# Reading the interface between a minibinder and an Imm11 family protein

The target, an Imm11 family protein from Pseudomonas: MKYYILRHEDAGGEFIDGEVSLHPSIEGYYQIGKSVVSAGTVVKVKKPIKKLNSDFFFTTSGAFFVSGKMREVLEKHHTLIEFYEADIQYFGGVSVEGEYYFIHVSCKVSCFDYFNSEYSGKVMVLDRISKKELSPDYKVRGVKKMAVVESETSGLDFFFVDNVIWIDPIITESVVISAAAEKLNLNIEQI

The starting minibinder, 64 residues long: SQVEVTSEELKILLAILFSLERAVKKFKKKHGGTEQAKMLEELAFNFKDFYAEKKINFEEEMNK

In silico complex, binder last:
């Protein structure tokens, strides 16, 4: 199965700097794994932008957002995403046209492929694995080529990879094909 | 604090990362294939790795 890195990029060439309000309140910065109970999500864009036309974007508060069409694509696939309605407001308070959702993911997936990936210290890491001496807390860094072990993904179509210094989610080819059929504006790279 | 960076520092680091990635993308579009473009890509790669480490450490501390 083919996998893709889903990269953040706003379609207008501007990043989204916005405050995210959650219930219960999460201090200052979004974290994968933190419980989210309420959907009082508001994003106030702090800089003037011309138009939000991204279907997947990342804010400076660390939170991820999707368009309503991207939500529909993801909901037709095997994911563990929780969607919460988001009120995205331009600088000056005018709401963005269209539906947007804050997405939450409660865990990462231990599916990093130590053999087919390229990363810093690979010889040492593989040696420790062969001797069963790699700490379960060890995080690979300097990843120049990402690979995942398909059998370790639990069949998920959207996930974050554990045991690696890496921030972008991974999506399957099936998600990419579905998003392309809907003419979504995604920034992807095949792995 | 047991966290190496604060949430406000993470916001600043991410804003810097976004600006750097935009600059690299713009430079590559005009000057792709040059040594300067390769050097800028490597700088952005290293900064993203630094930011990712700080974010992940912050996440782990806050999930305790």
């Amino acid at each position: 199965m083919k996998y893709y890195i889903l990269r953040h990029e706003d379609a207008g060439g501007e990043f989204i700097d916005g405050e995210v309000s959650l219930h219960p309140s999460i201090e200052g910065y979004y974290q994968i794994g933190k419980s989210v109970v309420s959907a009082g999500t508001v994003v106030k864009v702090k800089k003037p932008i011309k138009k939000l036309n991204s279907d997947f974007f990342f804010t400076t508060s660390g939170a991820f957002f999707v368009s309503g069409k991207m939500r529909e694509v993801l909901e037709k696939h095997h994911t563990l995403i929780e969607f919460y309605e988001a009120d995205i407001q331009y600088f000056g308070g005018v709401s963005v046209e269209g539906e947007y959702y804050f997405i939450h993911v409660s865990c990462k997936v231990s599916c990093f492929d130590y053999f087919n990936s390229e990363y810093s210290g690979k010889v040492m890491v593989l040696d420790r694995i062969s001797k069963k001496e790699l700490s379960p807390d060890y995080k690979v860094r300097g990843v120049k080529k990402m690979a995942v072990v398909e059998s370790e993904t639990s069949g998920l179509d959207f996930f974050f990879v554990d045991n690696v210094i890496w921030i972008d989610p991974i999506i399957t080819e099936s998600v990419v094909i579905s998003a392309a059929a809907e003419k979504l504006n995604l920034n992807i790279e095949q792995i | 604090s047991q966290v190496e960076v604060t949430s406000e520092e993470l916001k600043i680091l991410l804003a810097i990362l976004f600006s750097l990635e935009r600059a690299v993308k713009k430079f590559k579009k005009k000057h792709g294939g040059t040594e300067q473009a390769k050097m800028l890509e490597e700088l952005a790669f290293n900064f993203k790795d630094f930011y990712a480490e700080k974010k992940i450490n912050f996440e782990e501390e806050m999930n305790k």

The site consists mostly of target loops, together with the strand residues F58 and T59. Binder helix 1 lies against target H8, F15, Y29, F58 and T60. Helix 2 runs along target R141 to K144 and I165 to D168, then reaches target Y29, Q31 and K139.

The structures and binding effects described here all come from computational prediction, and none has been measured. Each design makes one or more swaps in the binder and is compared with the working design, the best one so far.

## Both helices and the surface around target I165

Binder R22 rests on target F15, S19 has no lasting contact, and F50 grazes target R141. What happens with S19A, R22Y and F50P together?

The design comes out far behind in the prediction, and the starting sequence stays. The binder cannot be placed reliably, so its new contacts are unknown. Proline probably disrupts helix 2, though its effect cannot be separated from the other swaps.

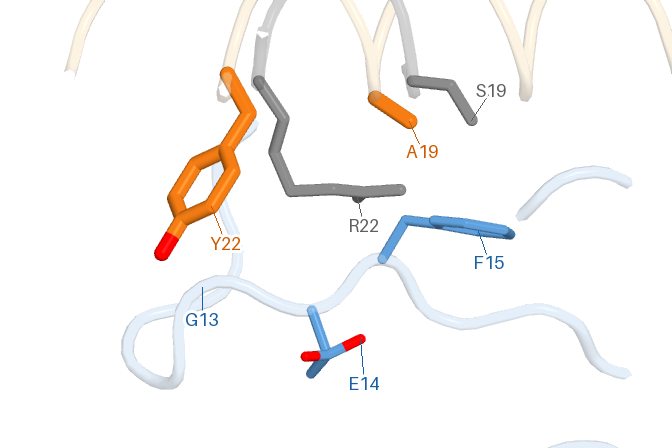
R22Y and S19A laid onto the earlier pose near target G13, E14 and F15, with old side chains gray, new ones orange and target residues blue. Only one of the repeated predictions is pictured each time, with dashes for its possible hydrogen bonds; some don't hold up in repeat predictions, and the text doesn't count them.

Binder A52 sits against target I165. How does A52Y fare?

It is a poorer predicted binder and is dropped. The model settles on no trustworthy arrangement of the complex. A plausible reading is that a tyrosine ring needs more room than this spot offers.

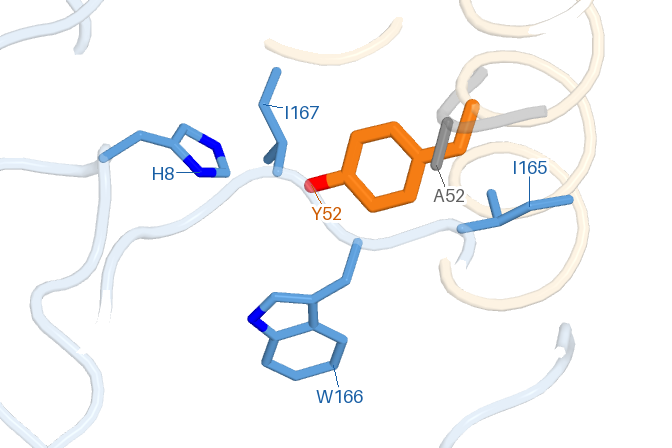
A52Y beside target H8, I165, W166 and I167.

Binder E53 forms a salt bridge with target R141 and leans on target I165. What does E53V do?

The prediction puts it behind, so E53 stays. Valine touches both target residues without the salt bridge. Binder D49 also stops packing against target R141, and binder E59 loses its hydrogen bond to the backbone of target I32. Valine branches close to the backbone and suits helices poorly, which may unsettle these contacts.

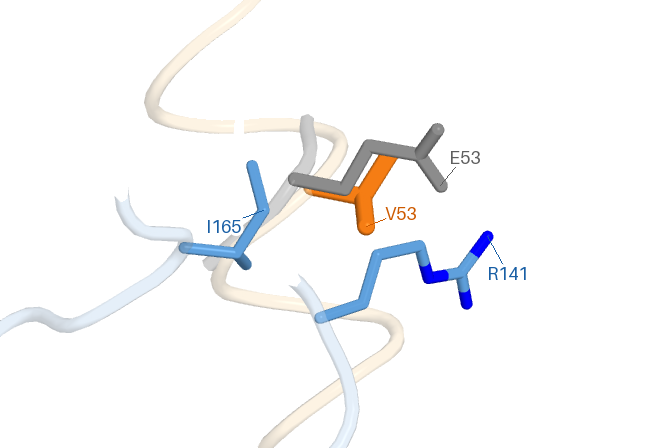
E53V with target R141 and I165.

Binder D49 lies against target R141, pairs with its charge and hydrogen-bonds to the backbone of target G142. What follows when D49E lengthens the side chain by one carbon?

This is a better predicted binder and becomes the working design. E49 gives up the salt bridge, keeps the packing and the hydrogen bond, and now reaches target I165. That extra reach may account for the gain.

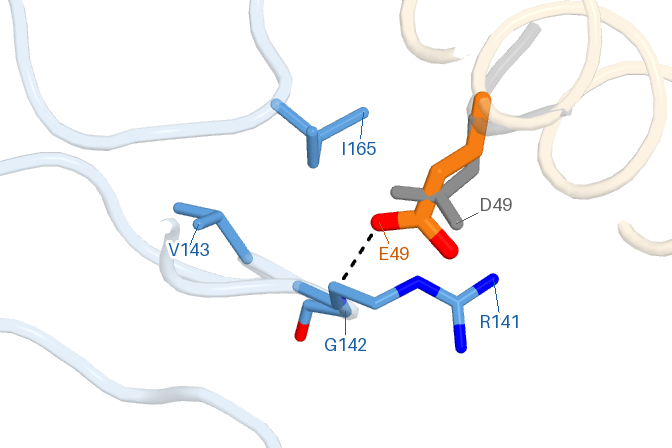
D49E among target R141, G142, V143 and I165.

## Helix 1 near target D17 and T60

Binder L14 lies on target F58 and T60, A15 brushes target T60, and K55 rests on target Y29. How do L14A, A15R and K55A work out?

Together they come out ahead in the prediction, and all three are carried forward. R15 forms a salt bridge with target D17 and contacts target T60. A14 keeps only the T60 contact, A55 has no stable partner in this model, and binder K48 picks up target H8. The new charge pair is a likely contributor, although no swap is tested alone.

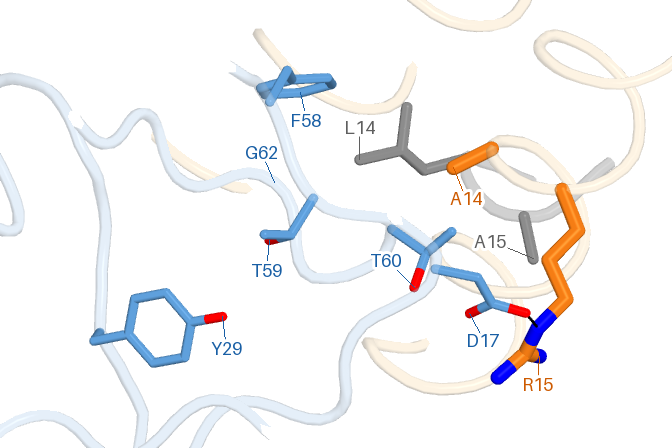
L14A and A15R near target D17, Y29, F58 and T60.

In the working design, binder L10 skims target T60, K11 rests on target S61, and F45 covers target G142, V143 and K144. What is the effect of L10M, K11E and F45V?

Predicted binding is about level, and the swaps are not kept. M10 and E11 make only glancing contacts, and V45 leaves the target loop. Binder A52 gains target I167 while binder K48 loses target H8. The contacts do not explain why removing the aromatic ring has no net cost.

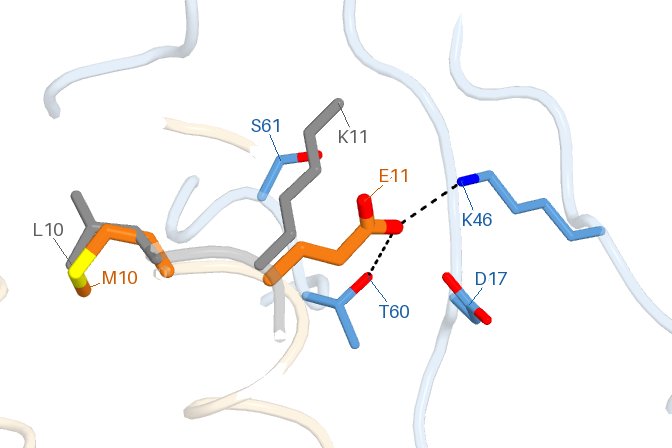
K11E and L10M with target D17, K46, T60 and S61.

Binder R15 pairs with target D17 and touches target T60, F45 spans target G142 to K144, and A52 meets target I165. Where do R15D, F45G and A52L leave the design?

It is a much poorer predicted binder and is discarded. D15 puts a negative charge beside target D17, G45 holds nothing, and L52 contacts target I165 and I167. Binder K25 gains target G13, but binder K48 loses target I167 and D168, and binder F18 loses target H8. Charge repulsion, a flexible glycine in the helix and crowding by leucine could each contribute.

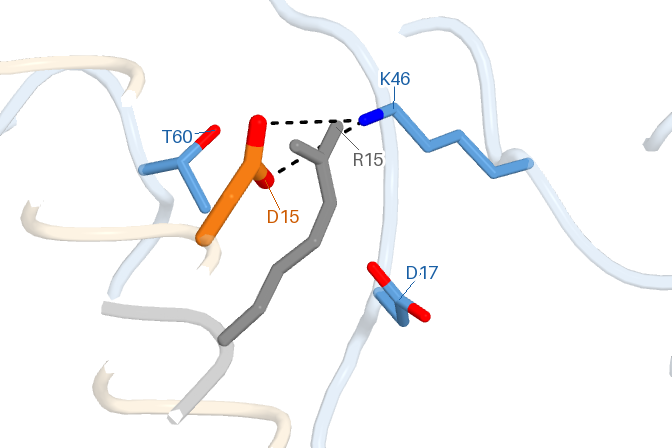
R15D beside target D17, K46 and T60.

Binder K11 lies against target S61. Does K11R, which keeps the positive charge, make a difference?

The prediction hardly moves, so lysine stays. Arginine passes lightly over several target residues, including E19, G28 and S61, apparently without finding a firm partner.

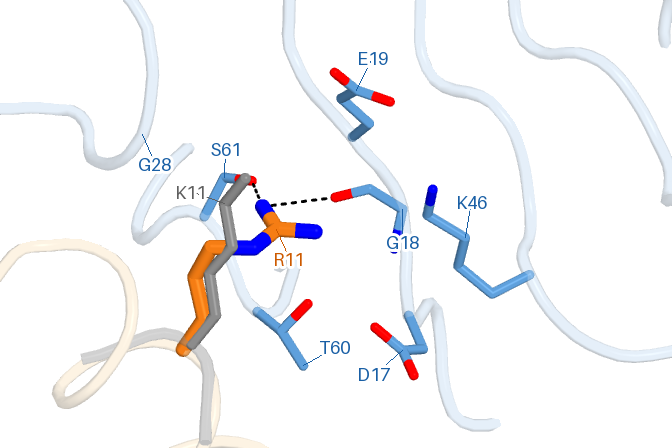
K11R near target E19, G28, T60 and S61.

## The target loops around H8, F15 and R141

Binder K25 just reaches target G13. Binder K48 lies on target H8 and I167 and forms a salt bridge with target D168, though it is also near the positive target R7. Binder E49 engages target R141 and G142. What comes of K25R, K48A and E49H?

They fall far behind in the prediction and are set aside. No dependable complex emerges from which to read contacts. Removing the well-connected K48 along with the neighboring acid plausibly weakens the middle of helix 2's interface, but the share of each swap is unknown.

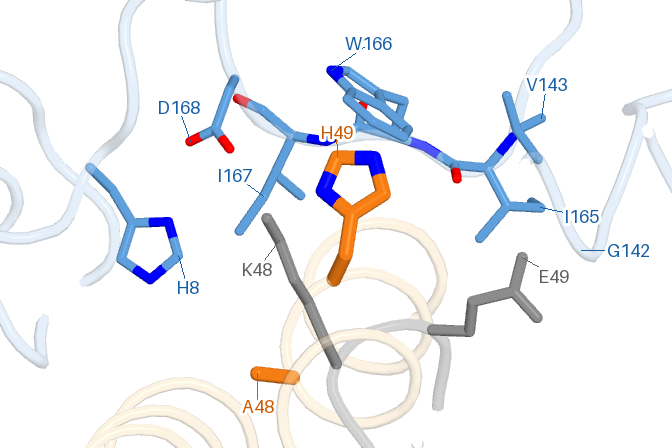
E49H and K48A laid onto the earlier pose near target H8, G142, I167 and D168.

Binder E49 rests on target R141 and bonds to the backbone of target G142, but by now has no steady contact with target I165. What happens with the reversal E49D?

The two designs are roughly tied in the prediction, and E49 remains. Aspartate keeps both contacts and restores the salt bridge with target R141. Either acid seems to serve in this setting, perhaps because glutamate's extra reach is no longer in use.

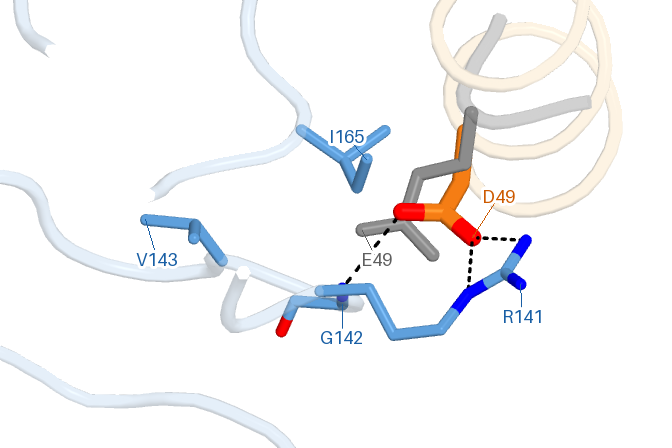
E49D with target R141, G142, V143 and I165.

Binder K25 makes only faint contact with target G13. How does K25Q compare?

It is neither a better nor a poorer predicted binder, and is not adopted. Glutamine finds no lasting partner, suggesting that this position and its charge matter little to the interface.

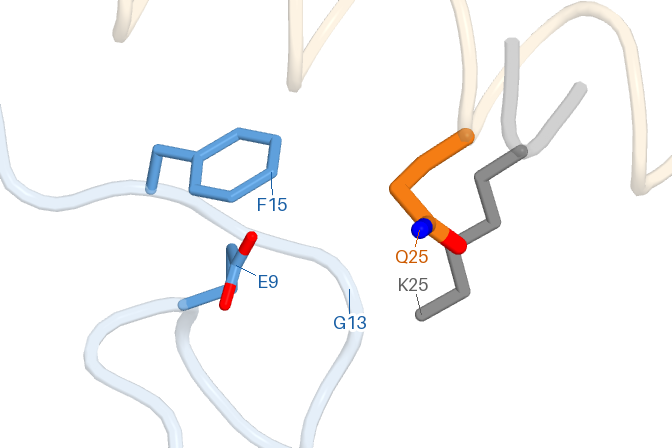
K25Q near target E9, G13 and F15.

Binder F18 nestles among target H8, F15, F58, T59 and T60. Binder E42 forms a salt bridge with target K144, and binder E49 holds target R141 and G142. What do F18W, E42A and E49H bring?

The result is a poorer predicted binder, leaving the working design unchanged. W18 retains only target F15, A42 has no partner, and H49 turns to target W166. Binder R22 loses target F15 and binder F45 loses target G142, although binder E60 gains packing against target K139. Tryptophan may be too large for the phenylalanine's place, but the loss of two acids could matter as well.

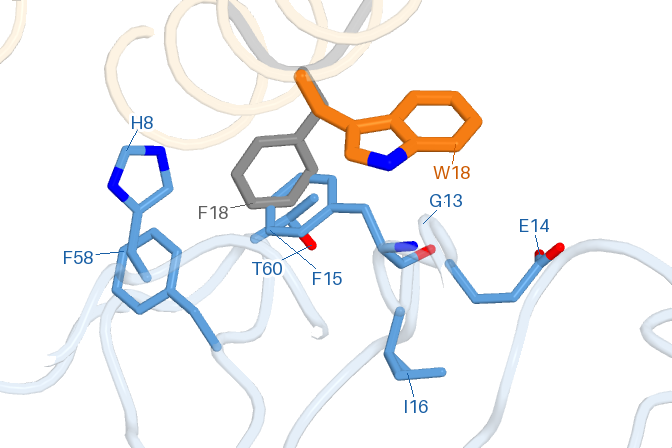
F18W among target H8, F15, F58 and T60.

Binder E21 hydrogen-bonds to target H8 while sitting near the like charge of target E9. What does the neutralizing swap E21Q do?

It comes out about even in the prediction, so E21 stays. Glutamine contacts and hydrogen-bonds to target E9 in place of target H8. Relief of the repulsion may be offset by the change of partner.

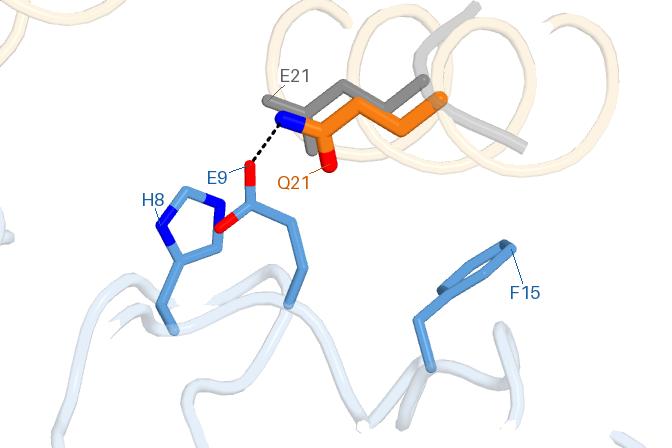
E21Q beside target H8, E9 and F15.

Binder E53 still pairs with target R141 and leans on target I165. How does E53A fare?

Predicted binding is essentially unchanged, and the working design keeps E53. Alanine retains target I165 without the salt bridge. Binder K11 gains a hydrogen bond to the backbone of target G28, while binder I56 loses target K139. The bridge thus looks dispensable here, and valine's earlier setback may reflect its shape, since alanine suits helices well.

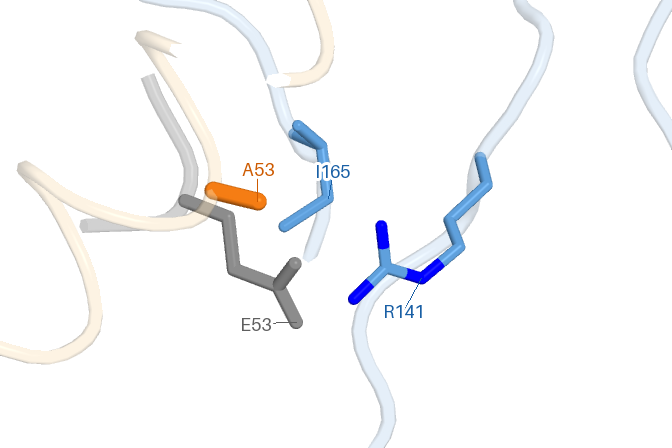
E53A with target R141 and I165.

## The binder's ends and the target loop from G28 to K34

Binder E9 has no regular target contact, K11 rests on target S61, and E49 engages target R141 and G142. What results from combining E9F, K11R and E49D?

The combination comes out ahead in the prediction and becomes the working design. R11 hydrogen-bonds to the backbone of target G28, D49 adds the salt bridge with target R141, and binder Y51 settles against target Y29. F9 stays off the target. K11R and E49D each made little difference alone, so the gain may come from their combination or from an indirect effect of F9.

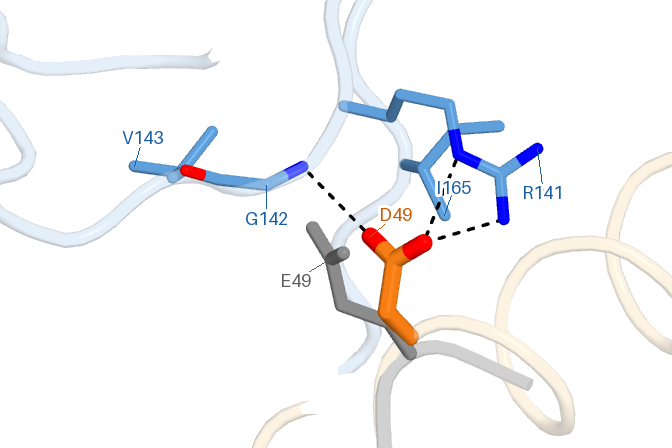
E49D near target R141, G142, V143 and I165.

Binder F50 grazes target R141, E60 lies against target K139 in a salt bridge, and N63 hydrogen-bonds to the backbone of target I32 and K34. How do F50E, E60M and N63D turn out?

The prediction places them far behind, and none is kept. E50 and D63 form new salt bridges with target R141 and K34, respectively. However, the backbone bonds at position 63 vanish, M60 scarcely reaches target K139, binder E53 loses its bridge, and binder Y51 no longer packs against target Y29. The new charge pairs apparently cannot repay these losses, and F50 may also have supported the binder's own fold.

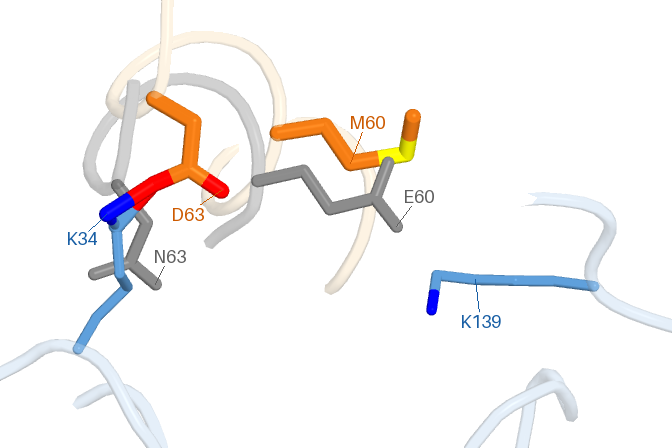
N63D and E60M near target K34 and K139, with the old binder laid onto the new pose.

Binder R11 donates a hydrogen bond to the backbone of target G28. What happens when R11K restores lysine?

The prediction is about the same, so R11 stays. Lysine touches target G28 without the hydrogen bond, which suggests that this bond alone counts for little.

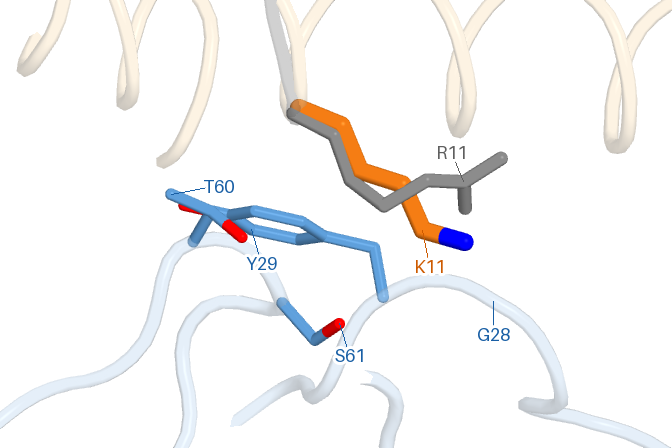
R11K beside target G28, Y29, T60 and S61.

## The whole interface

The best design overall: SQVEVTSEFLRILARILFSLERAVKKFKKKHGGTEQAKMLEELAFNFKDFYAEKAINFEEEMNK

It carries E9F, K11R, L14A, A15R and K55A, with position 49 back at aspartate. It is a far better predicted binder than the starting sequence, and its interface is modelled with confidence.

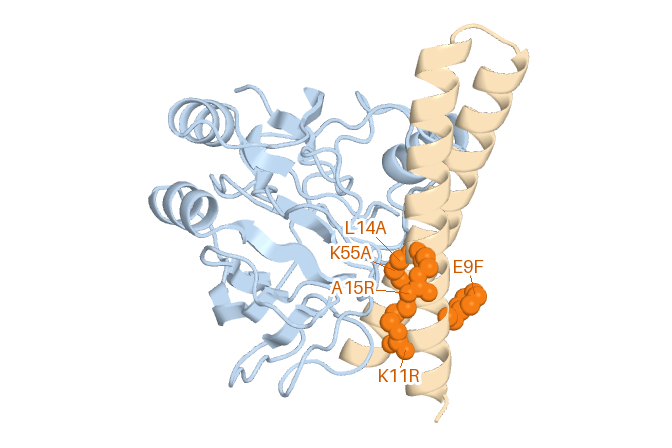
The final complex, with the target pale blue, the binder pale orange and side chains that differ from the start as orange spheres.

On binder helix 1, the predictions favor phenylalanine at position 18, among target H8, F15 and F58. They also favor arginine at 15, facing target D17, accompanied by alanine at 14. On helix 2, they favor lysine at 48 for target I167 and D168, an acid at 49 for target R141 and G142, and a small residue at 52 against target I165. The best design also keeps binder Y51 on target Y29, binder E60 paired with target K139, and binder N63 bonded to the target backbone. Binder positions 11, 21 and 25 tolerate the swaps tried, and 53 accepts alanine.

The predictions disfavor tyrosine at binder position 52 and valine at 53. Evidence from grouped swaps is less certain, but it argues against proline or glycine within helix 2, an acid at 15, tryptophan at 18, histidine at 49, and stripping the polar contacts from positions 48, 60 and 63.